A nanobody against a bacterial winged helix regulator

The target is a bacterial transcriptional regulator of the winged helix-turn-helix family, and the binder is a nanobody of 113 residues.

Target sequence: MSEWTFLTNHARVLMQLANQSQITARDLSSLIGITERSVRSIIADLEAEGYIEKLKEGRRVNYKIHTKLPFRHPTQKDHSIEKLLKALGCKPAK

Starting binder: DVQLQASGGGSVQAGGSLRLSCVASQNLLRFFTLGWYRQVPGSQRERVALIVYDYPIYAGSVEGRFTISRDNAKNSIYLQMNNLKPEDSAVYYCRARDNVDYWGQGTQVTVSS

In silico complex, binder last:
Amino acid sequence: MSEWTFLTNHARVLMQLANQSQITARDLSSLIGITERSVRSIIADLEAEGYIEKLKEGRRVNYKIHTKLPFRHPTQKDHSIEKLLKALGCKPAK
Amino acid sequence: DVQLQASGGGSVQAGGSLRLSCVASQNLLRFFTLGWYRQVPGSQRERVALIVYDYPIYAGSVEGRFTISRDNAKNSIYLQMNNLKPEDSAVYYCRARDNVDYWGQGTQVTVSS
């Protein structure tokens, strides 16, 4: 069990992808303080639920965020994840 | 414990339409994500359309031509495919997800020029 924080690592990965659409798993690992394996697992979860879309642009991977999608938990399902991103100063590419 | 049965595939000329159906063995409200994927032999499955709660998203290549919908009373998910193109030819799989993915068996769509 990790120590108490306000945001999950899924939220942290989502926010970093919103700020840097081409950030690597290695950079995410360093920024968030979790393993690259954990980063890749979180990215897989976000993709599986539709929150992100992996776009290959030549040799680069670029992440699109579907910002209008609702929060996953039923207590916040009436709000889009865009509200989280805006509240924390993230500016995802459109 | 979750079974998905896909149907409605077939052969059609370019510009034509098809409607795919997928019947779930469980109440659709159990799942956060419902969707359709497709696969051409030798390639990975690609996302075509999802519904996340009540919000649909589409692959760029099908947006404006395909519509995903659901009928909770019939435990069914649909994909209306209009203005079909040969590149839409694939096996189409329905998907339901609650934390684990459940997949249908697939239904073949073939679009001839």

Residues are numbered sequentially along each chain, without an antibody numbering scheme. The target's site runs from an acidic helix end (Glu47, Ala48, Glu49) through Gly50 to a strand (Ile52, Glu53), and takes in a largely basic loop from His66 to Lys77. At the start, the binder's CDR1 and CDR2 lie against the loop, while framework Arg47 and the CDR3 arginines 95 and 97 meet the acidic side. Every structure and outcome here is computed, and none is measured.

The first round changes Tyr55 to Asp, Ile57 to Pro and Arg97 to Pro. With these present, the binder's hold is predicted to loosen greatly. No reliable pose emerges. The old side chains cover the target's Lys68 and Leu69, reach its His66 and form a salt bridge with its Glu49. Removing them while adding two rigid prolines offers several possible causes.

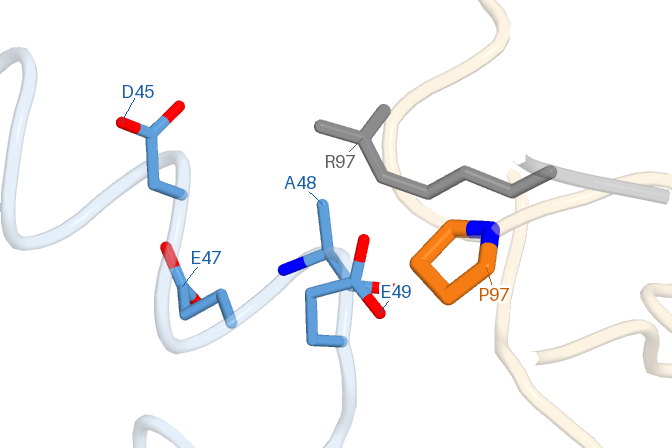
Arg97 to Pro, overlaid on the earlier pose near the target's Ala48 and Glu49, with the old side chain gray, the new one orange and target residues blue. Dashes in these pictures mark polar contacts in a single prediction; some don't hold up in repeat predictions, and the text doesn't count them.

In the second round, Tyr53 to Arg in CDR2 is expected to raise affinity. Tyrosine rests on the target's Pro70, Arg72 and Lys77, with one hydrogen bond to the backbone of Arg72. Arginine gives up packing on Arg72 but bonds to the backbone at Phe71, Arg72 and Lys77. Backbone carbonyls are good partners for its guanidinium group, which may explain how a positive residue suits a basic loop. This variant becomes the current lead.

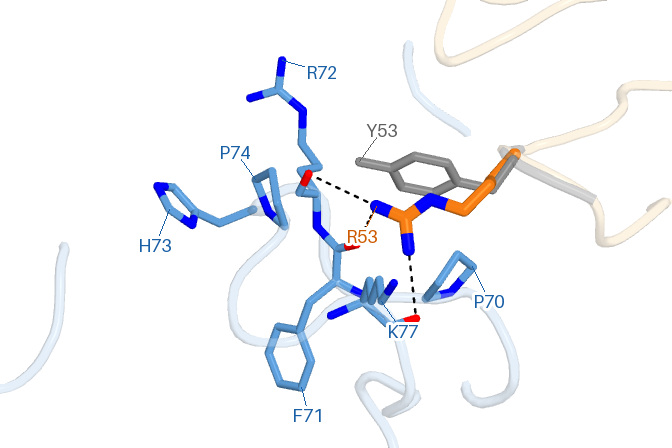
Tyr53 to Arg beside the target's Pro70, Phe71, Arg72 and Lys77.

The third round makes Ile57 to Asn, and the predicted consequence is a large loss of binding. Isoleucine fits against the target's Gly50, His66 and Leu69, whereas the asparagine variant cannot be placed with confidence. In this setting the nonpolar contact seems hard to spare.

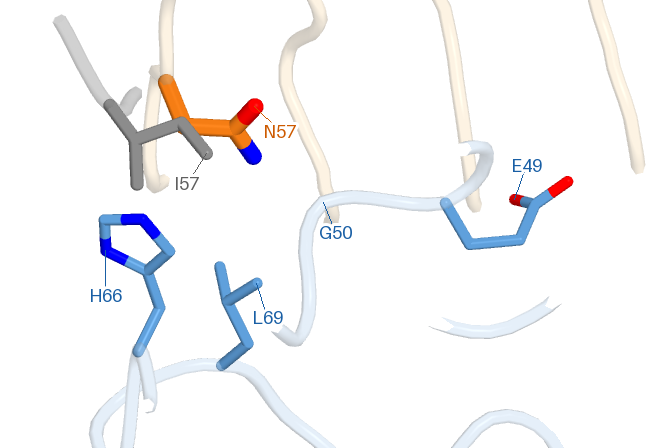
Ile57 to Asn near the target's Gly50, His66 and Leu69.

The fourth round's variant, Phe32 to Trp in CDR1, is modelled to bind less tightly than the current lead. Either ring lies on the target's Arg72, but the binder's Arg53 and Asn99 lose their hydrogen bonds to that residue, and its Arg97 leaves the target's Ala48. The larger ring apparently unsettles these particular neighbours.

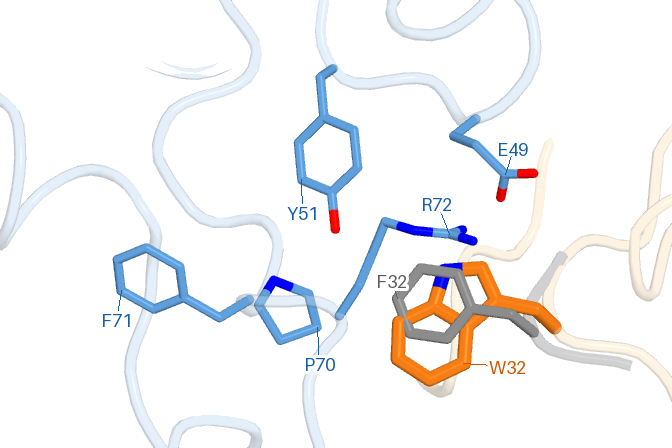
Phe32 to Trp beside the target's Arg72.

After Leu50 to Gly, Arg95 to Ser and Arg97 to Tyr in round five, the binder shows a large predicted loss of affinity. Its pose becomes uncertain. Leu50 only grazes the target, but both arginines contact the target's Ala48, and Arg97 pairs with Glu49. Taking two positive charges from an acidic helix is a plausible cause, though no change is isolated.

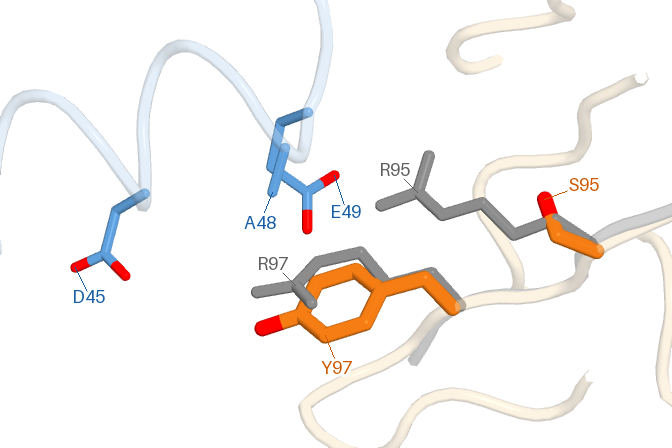
Arg97 to Tyr and Arg95 to Ser, overlaid on the earlier pose near the target's Ala48 and Glu49.

Introducing Arg97 to Asn alone in round six lowers computed affinity sharply. Again there is no dependable pose. Short, neutral asparagine cannot reproduce the salt bridge to the target's Glu49, on which this lead may rely.

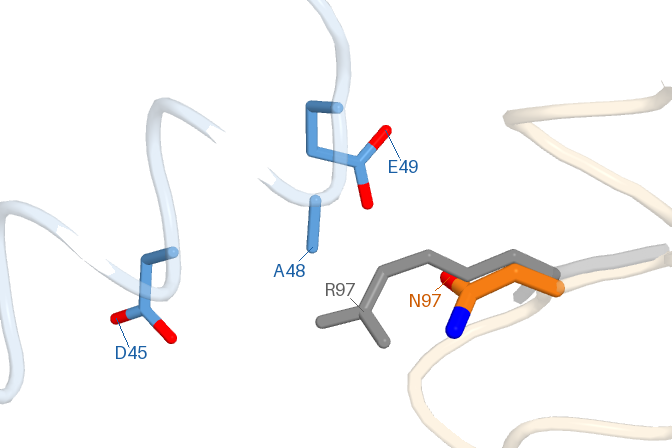
Arg97 to Asn, overlaid on the earlier pose near the target's Ala48 and Glu49.

Round seven combines Arg53 to Trp, Ile57 to Asn and Ala59 to His. With all three, the predicted hold weakens greatly. Trp53 adds packing on the target's Arg72 and Pro74 but drops the backbone bond to Lys77. Asn57 hydrogen bonds to the target's His66, and His59, replacing an alanine with no steady contact, bonds to Glu53. Meanwhile the binder's Arg47 loses its bonds to the target backbone at Glu47 and Ile52. With so many contacts gained, the size of the loss is unexplained.

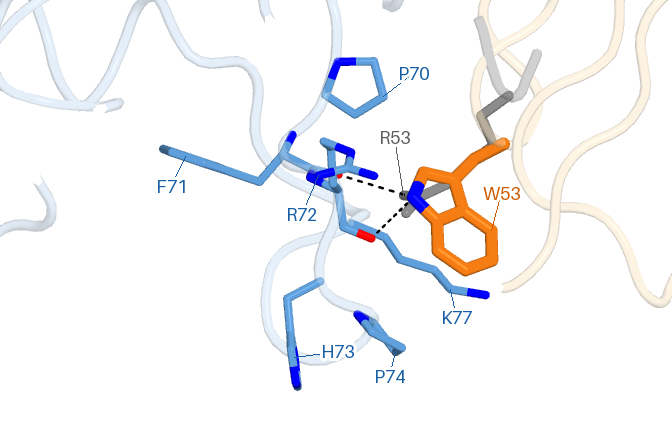
Arg53 to Trp beside the target's Pro70, Arg72, Pro74 and Lys77.

In round eight, Thr33 to Asn, Leu50 to His and Arg97 to Met are expected to reduce affinity severely. The model finds no convincing pose. Thr33 and Arg97 both bond to the target's Glu49, so disturbing two partners of one carboxylate may be responsible, although His50 could contribute.

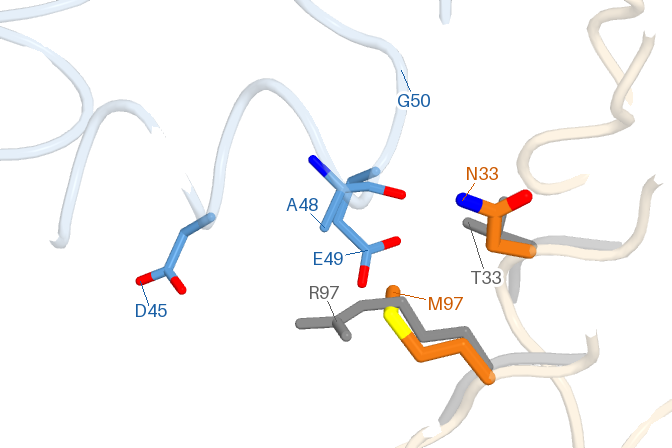
Arg97 to Met and Thr33 to Asn, overlaid on the earlier pose near the target's Ala48 and Glu49.

Round nine brings Phe32 to Arg, Val52 to Thr and Arg53 to Tyr, and the computed result is weaker binding. Arg32 puts a positive charge next to the target's Arg72, where there was an aromatic ring. Residue 52 shifts from the target's Leu69 to Pro70, and Tyr53 forgoes the backbone bonds to Phe71 and Lys77. Both repulsion and lost bonds could matter.

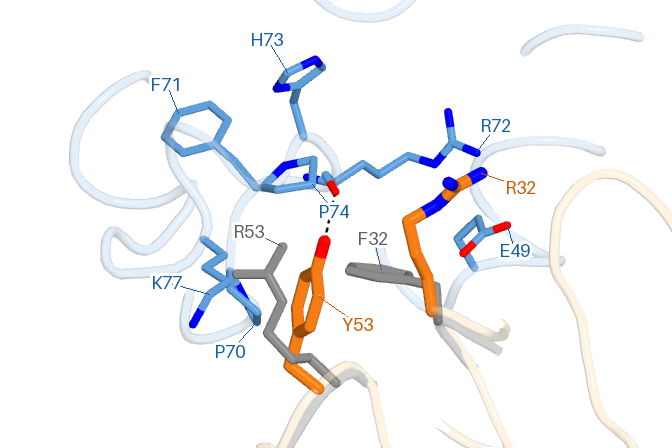
Arg53 to Tyr and Phe32 to Arg around the target's Pro70, Arg72 and Lys77.

The Phe32 to Leu variant of round ten is predicted to bind more weakly than the current lead. Leucine still touches the target's Arg72, so the contacts alone give no reason. A flat aromatic face may suit the guanidinium group better than a branched aliphatic chain does.

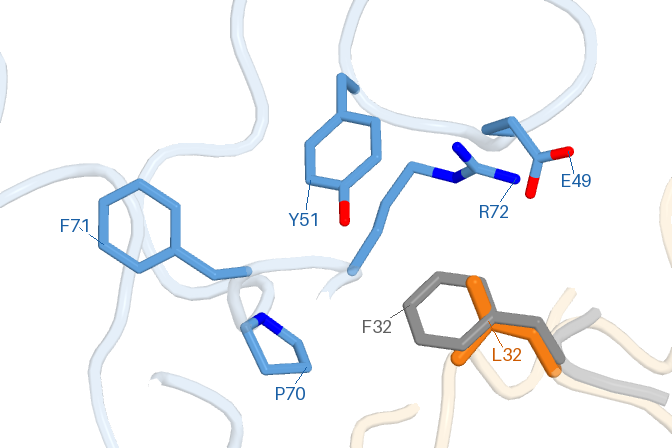
Phe32 to Leu beside the target's Arg72.

After Phe32 to Gln, Val52 to Thr and Arg97 to Lys in round eleven, modelled affinity falls far below the current lead's. No pose is trustworthy. Lysine preserves the charge facing the target's Glu49, but that is not enough when the binder's nonpolar contacts with Arg72 and Leu69 also turn polar.

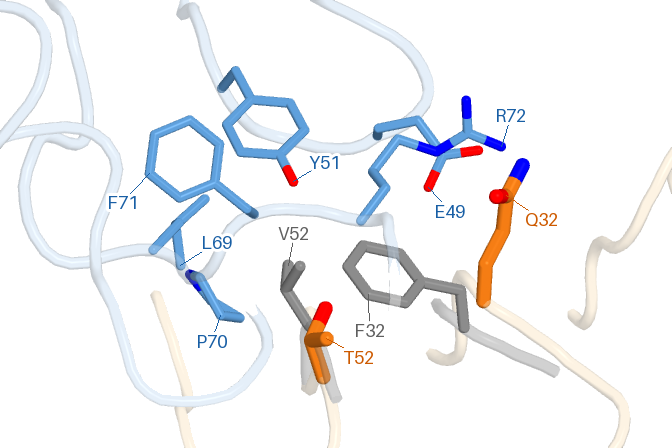
Phe32 to Gln and Val52 to Thr, overlaid on the earlier pose near the target's Leu69 and Arg72.

Introducing Leu50 to Phe in CDR2 in round twelve cuts predicted affinity steeply. Leucine only brushes the target's Gly50, while phenylalanine presses against it. The added contact does not explain the loss, though a rigid ring so near the target backbone may crowd the interface.

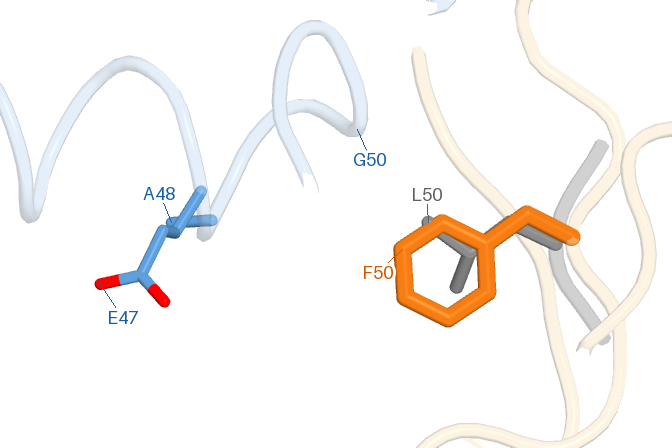
Leu50 to Phe near the target's Ala48 and Gly50.

Round thirteen joins Phe32 to Trp, Arg53 to Trp and Arg97 to Gln. With these in place, the predicted hold tightens. Trp32 extends from the target's Arg72 to His73 and Pro74. Trp53 keeps the backbone bonds to Phe71 and Arg72 and lies on Arg72, Pro74 and Lys77. Residue 97 and Thr33 both let go of the target's Glu49, while the binder's Tyr37 and Arg47 gain contacts with Ala48. Each tryptophan has appeared in a losing variant, so the benefit seems to depend on the combination, perhaps through a reseating that makes Arg97 dispensable. All three changes enter the current lead.

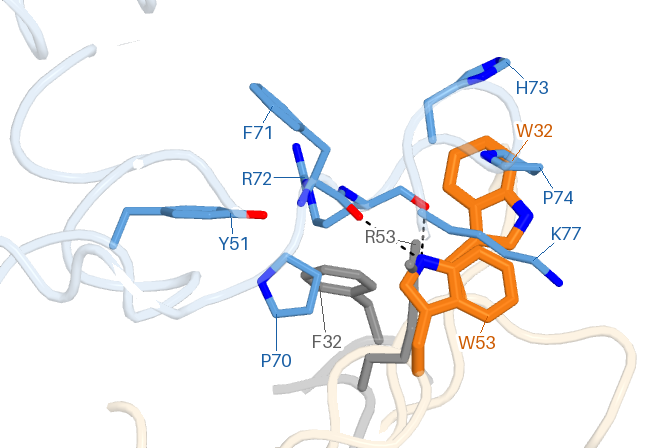
Arg53 to Trp and Phe32 to Trp around the target's Arg72, His73, Pro74 and Lys77.

In round fourteen, Pro56 to Leu, Ile57 to Asn and Ala59 to His are expected to increase affinity. Residue 56 has no lasting target contact before or after. Asn57 leaves the target's His66, keeps Leu69 and hydrogen bonds to the backbone of Gly50. His59 newly rests on the target's Glu53, which also gains a salt bridge from the binder's Arg47. Asn57 and His59 were both in round seven's weaker variant, so their surroundings appear to matter, and no single change can be credited. All three are carried forward.

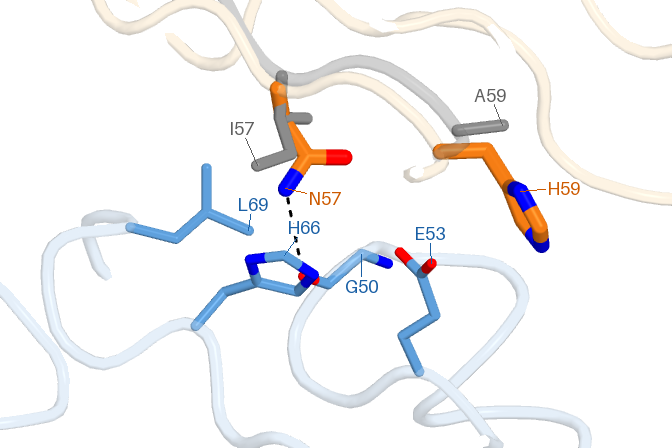
Ile57 to Asn and Ala59 to His near the target's Gly50, Glu53 and Leu69.

Round fifteen makes Trp32 to Leu, and the predicted effect is a loss of affinity. Leucine retains the target's Arg72 but no longer reaches His73 or Pro74. As in round ten, it does worse than the aromatic residue it replaces, suggesting that this surface favors a broad ring.

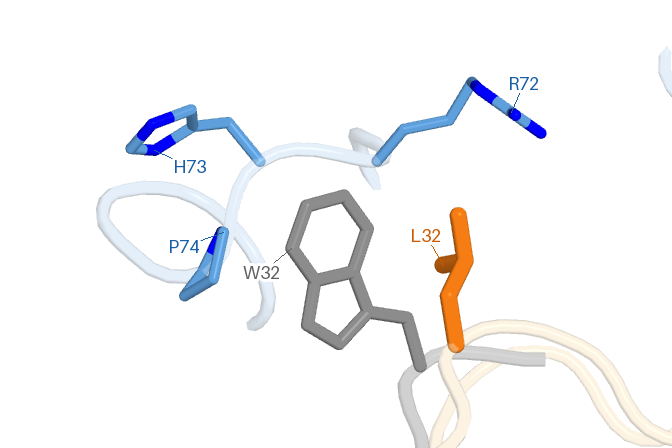
Trp32 to Leu beside the target's Arg72, His73 and Pro74.

The His59 to Gln variant of round sixteen is computed to bind about as tightly as the current lead. Histidine lies against the target's Glu53 and glutamine scarcely meets it, so that packing probably contributes little. The lead keeps His59.

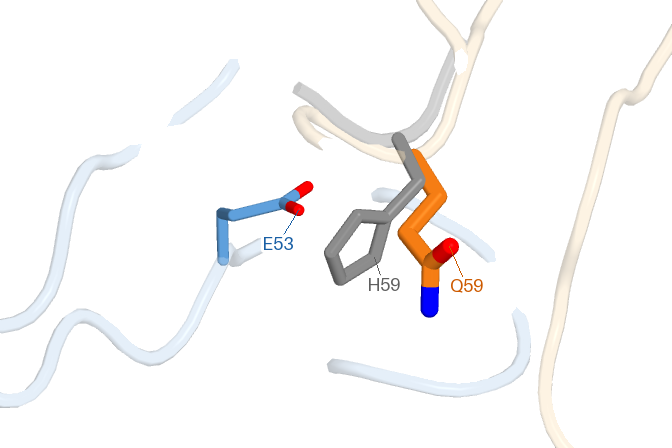
His59 to Gln beside the target's Glu53.

After Trp32 to Phe, Tyr55 to Ile and Arg95 to Lys in round seventeen, the binder shows a large drop in predicted affinity. It has no well-defined pose. The changes shrink the side chains covering the target's Arg72 to Pro74 and Lys68 to Pro70. They also alter Arg95, which by now forms the salt bridge to Glu49. Their shares cannot be separated.

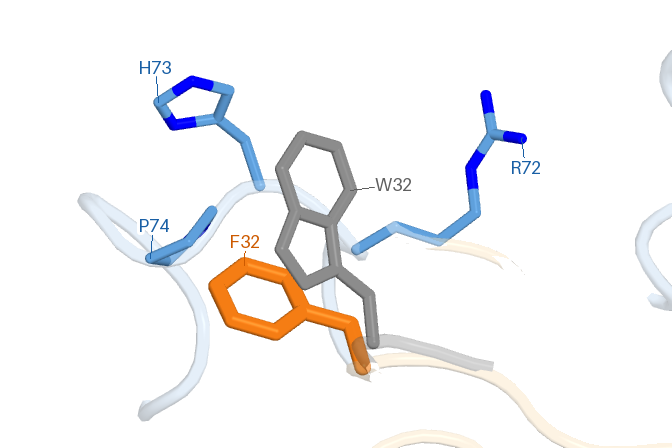
Trp32 to Phe, overlaid on the earlier pose near the target's Arg72, His73 and Pro74.

Introducing Asn57 to Ser, Tyr58 to Leu and His59 to Phe in round eighteen lowers modelled affinity. Serine loses the bond to the target's Gly50 and only grazes Leu69. Leu58 gives up faint contacts with Glu53 and His66, and Phe59 moves from Glu53 to Gly50 and His66. The salt bridge from the binder's Arg47 to Glu53 also disappears, so nonpolar packing seems a poor exchange for these polar links.

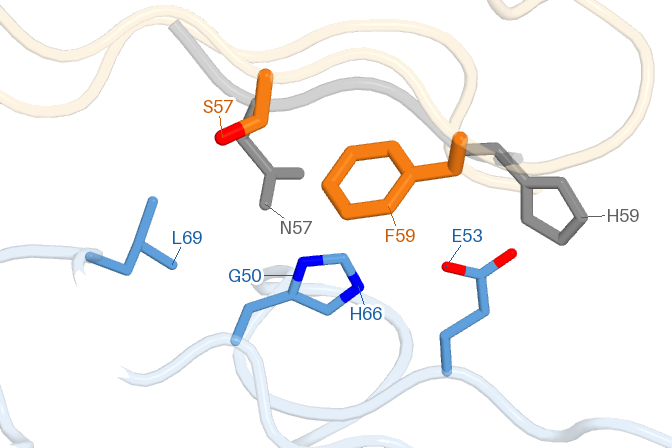
His59 to Phe and Asn57 to Ser near the target's Gly50, Glu53, His66 and Leu69.

The best design is the lead from round fourteen, which differs from the start by Trp32, Trp53, Leu56, Asn57, His59 and Gln97. It is predicted to bind far better than the starting nanobody, with a confidently modelled interface.

Final binder: DVQLQASGGGSVQAGGSLRLSCVASQNLLRFWTLGWYRQVPGSQRERVALIVWDYLNYHGSVEGRFTISRDNAKNSIYLQMNNLKPEDSAVYYCRAQDNVDYWGQGTQVTVSS

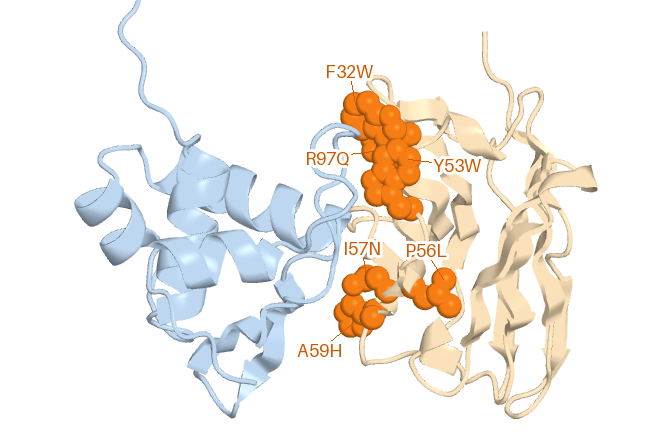
The whole final complex, with the target pale blue, the binder pale orange and the side chains that differ from the start as orange spheres.

Against this target, the predictions favor aromatic cover for the basic loop. Binder position 32 needs a ring on the target's Arg72, and position 53 a large side chain that also hydrogen bonds to the loop's backbone. Tryptophan serves at both in the company of Gln97. The binder's Val52 and Tyr55 cover the target's Leu69 and Pro70, though neither is varied alone. On the acidic side, the favored design pairs its Arg47 with the target's Glu53 and its Arg95 with Glu49, while its Tyr37 and Asn57 bond to the backbone at Ala48 and Gly50. Position 59 accepts histidine or glutamine.

The predictions disfavor leucine at binder position 32, phenylalanine at 50, and combinations that strip both CDR3 arginines or put a positive residue at 32. They also warn against moving changes between designs one by one: Trp32, Asn57 and the replacement of Arg97 each lower predicted affinity when tried alone, yet all belong to the best design.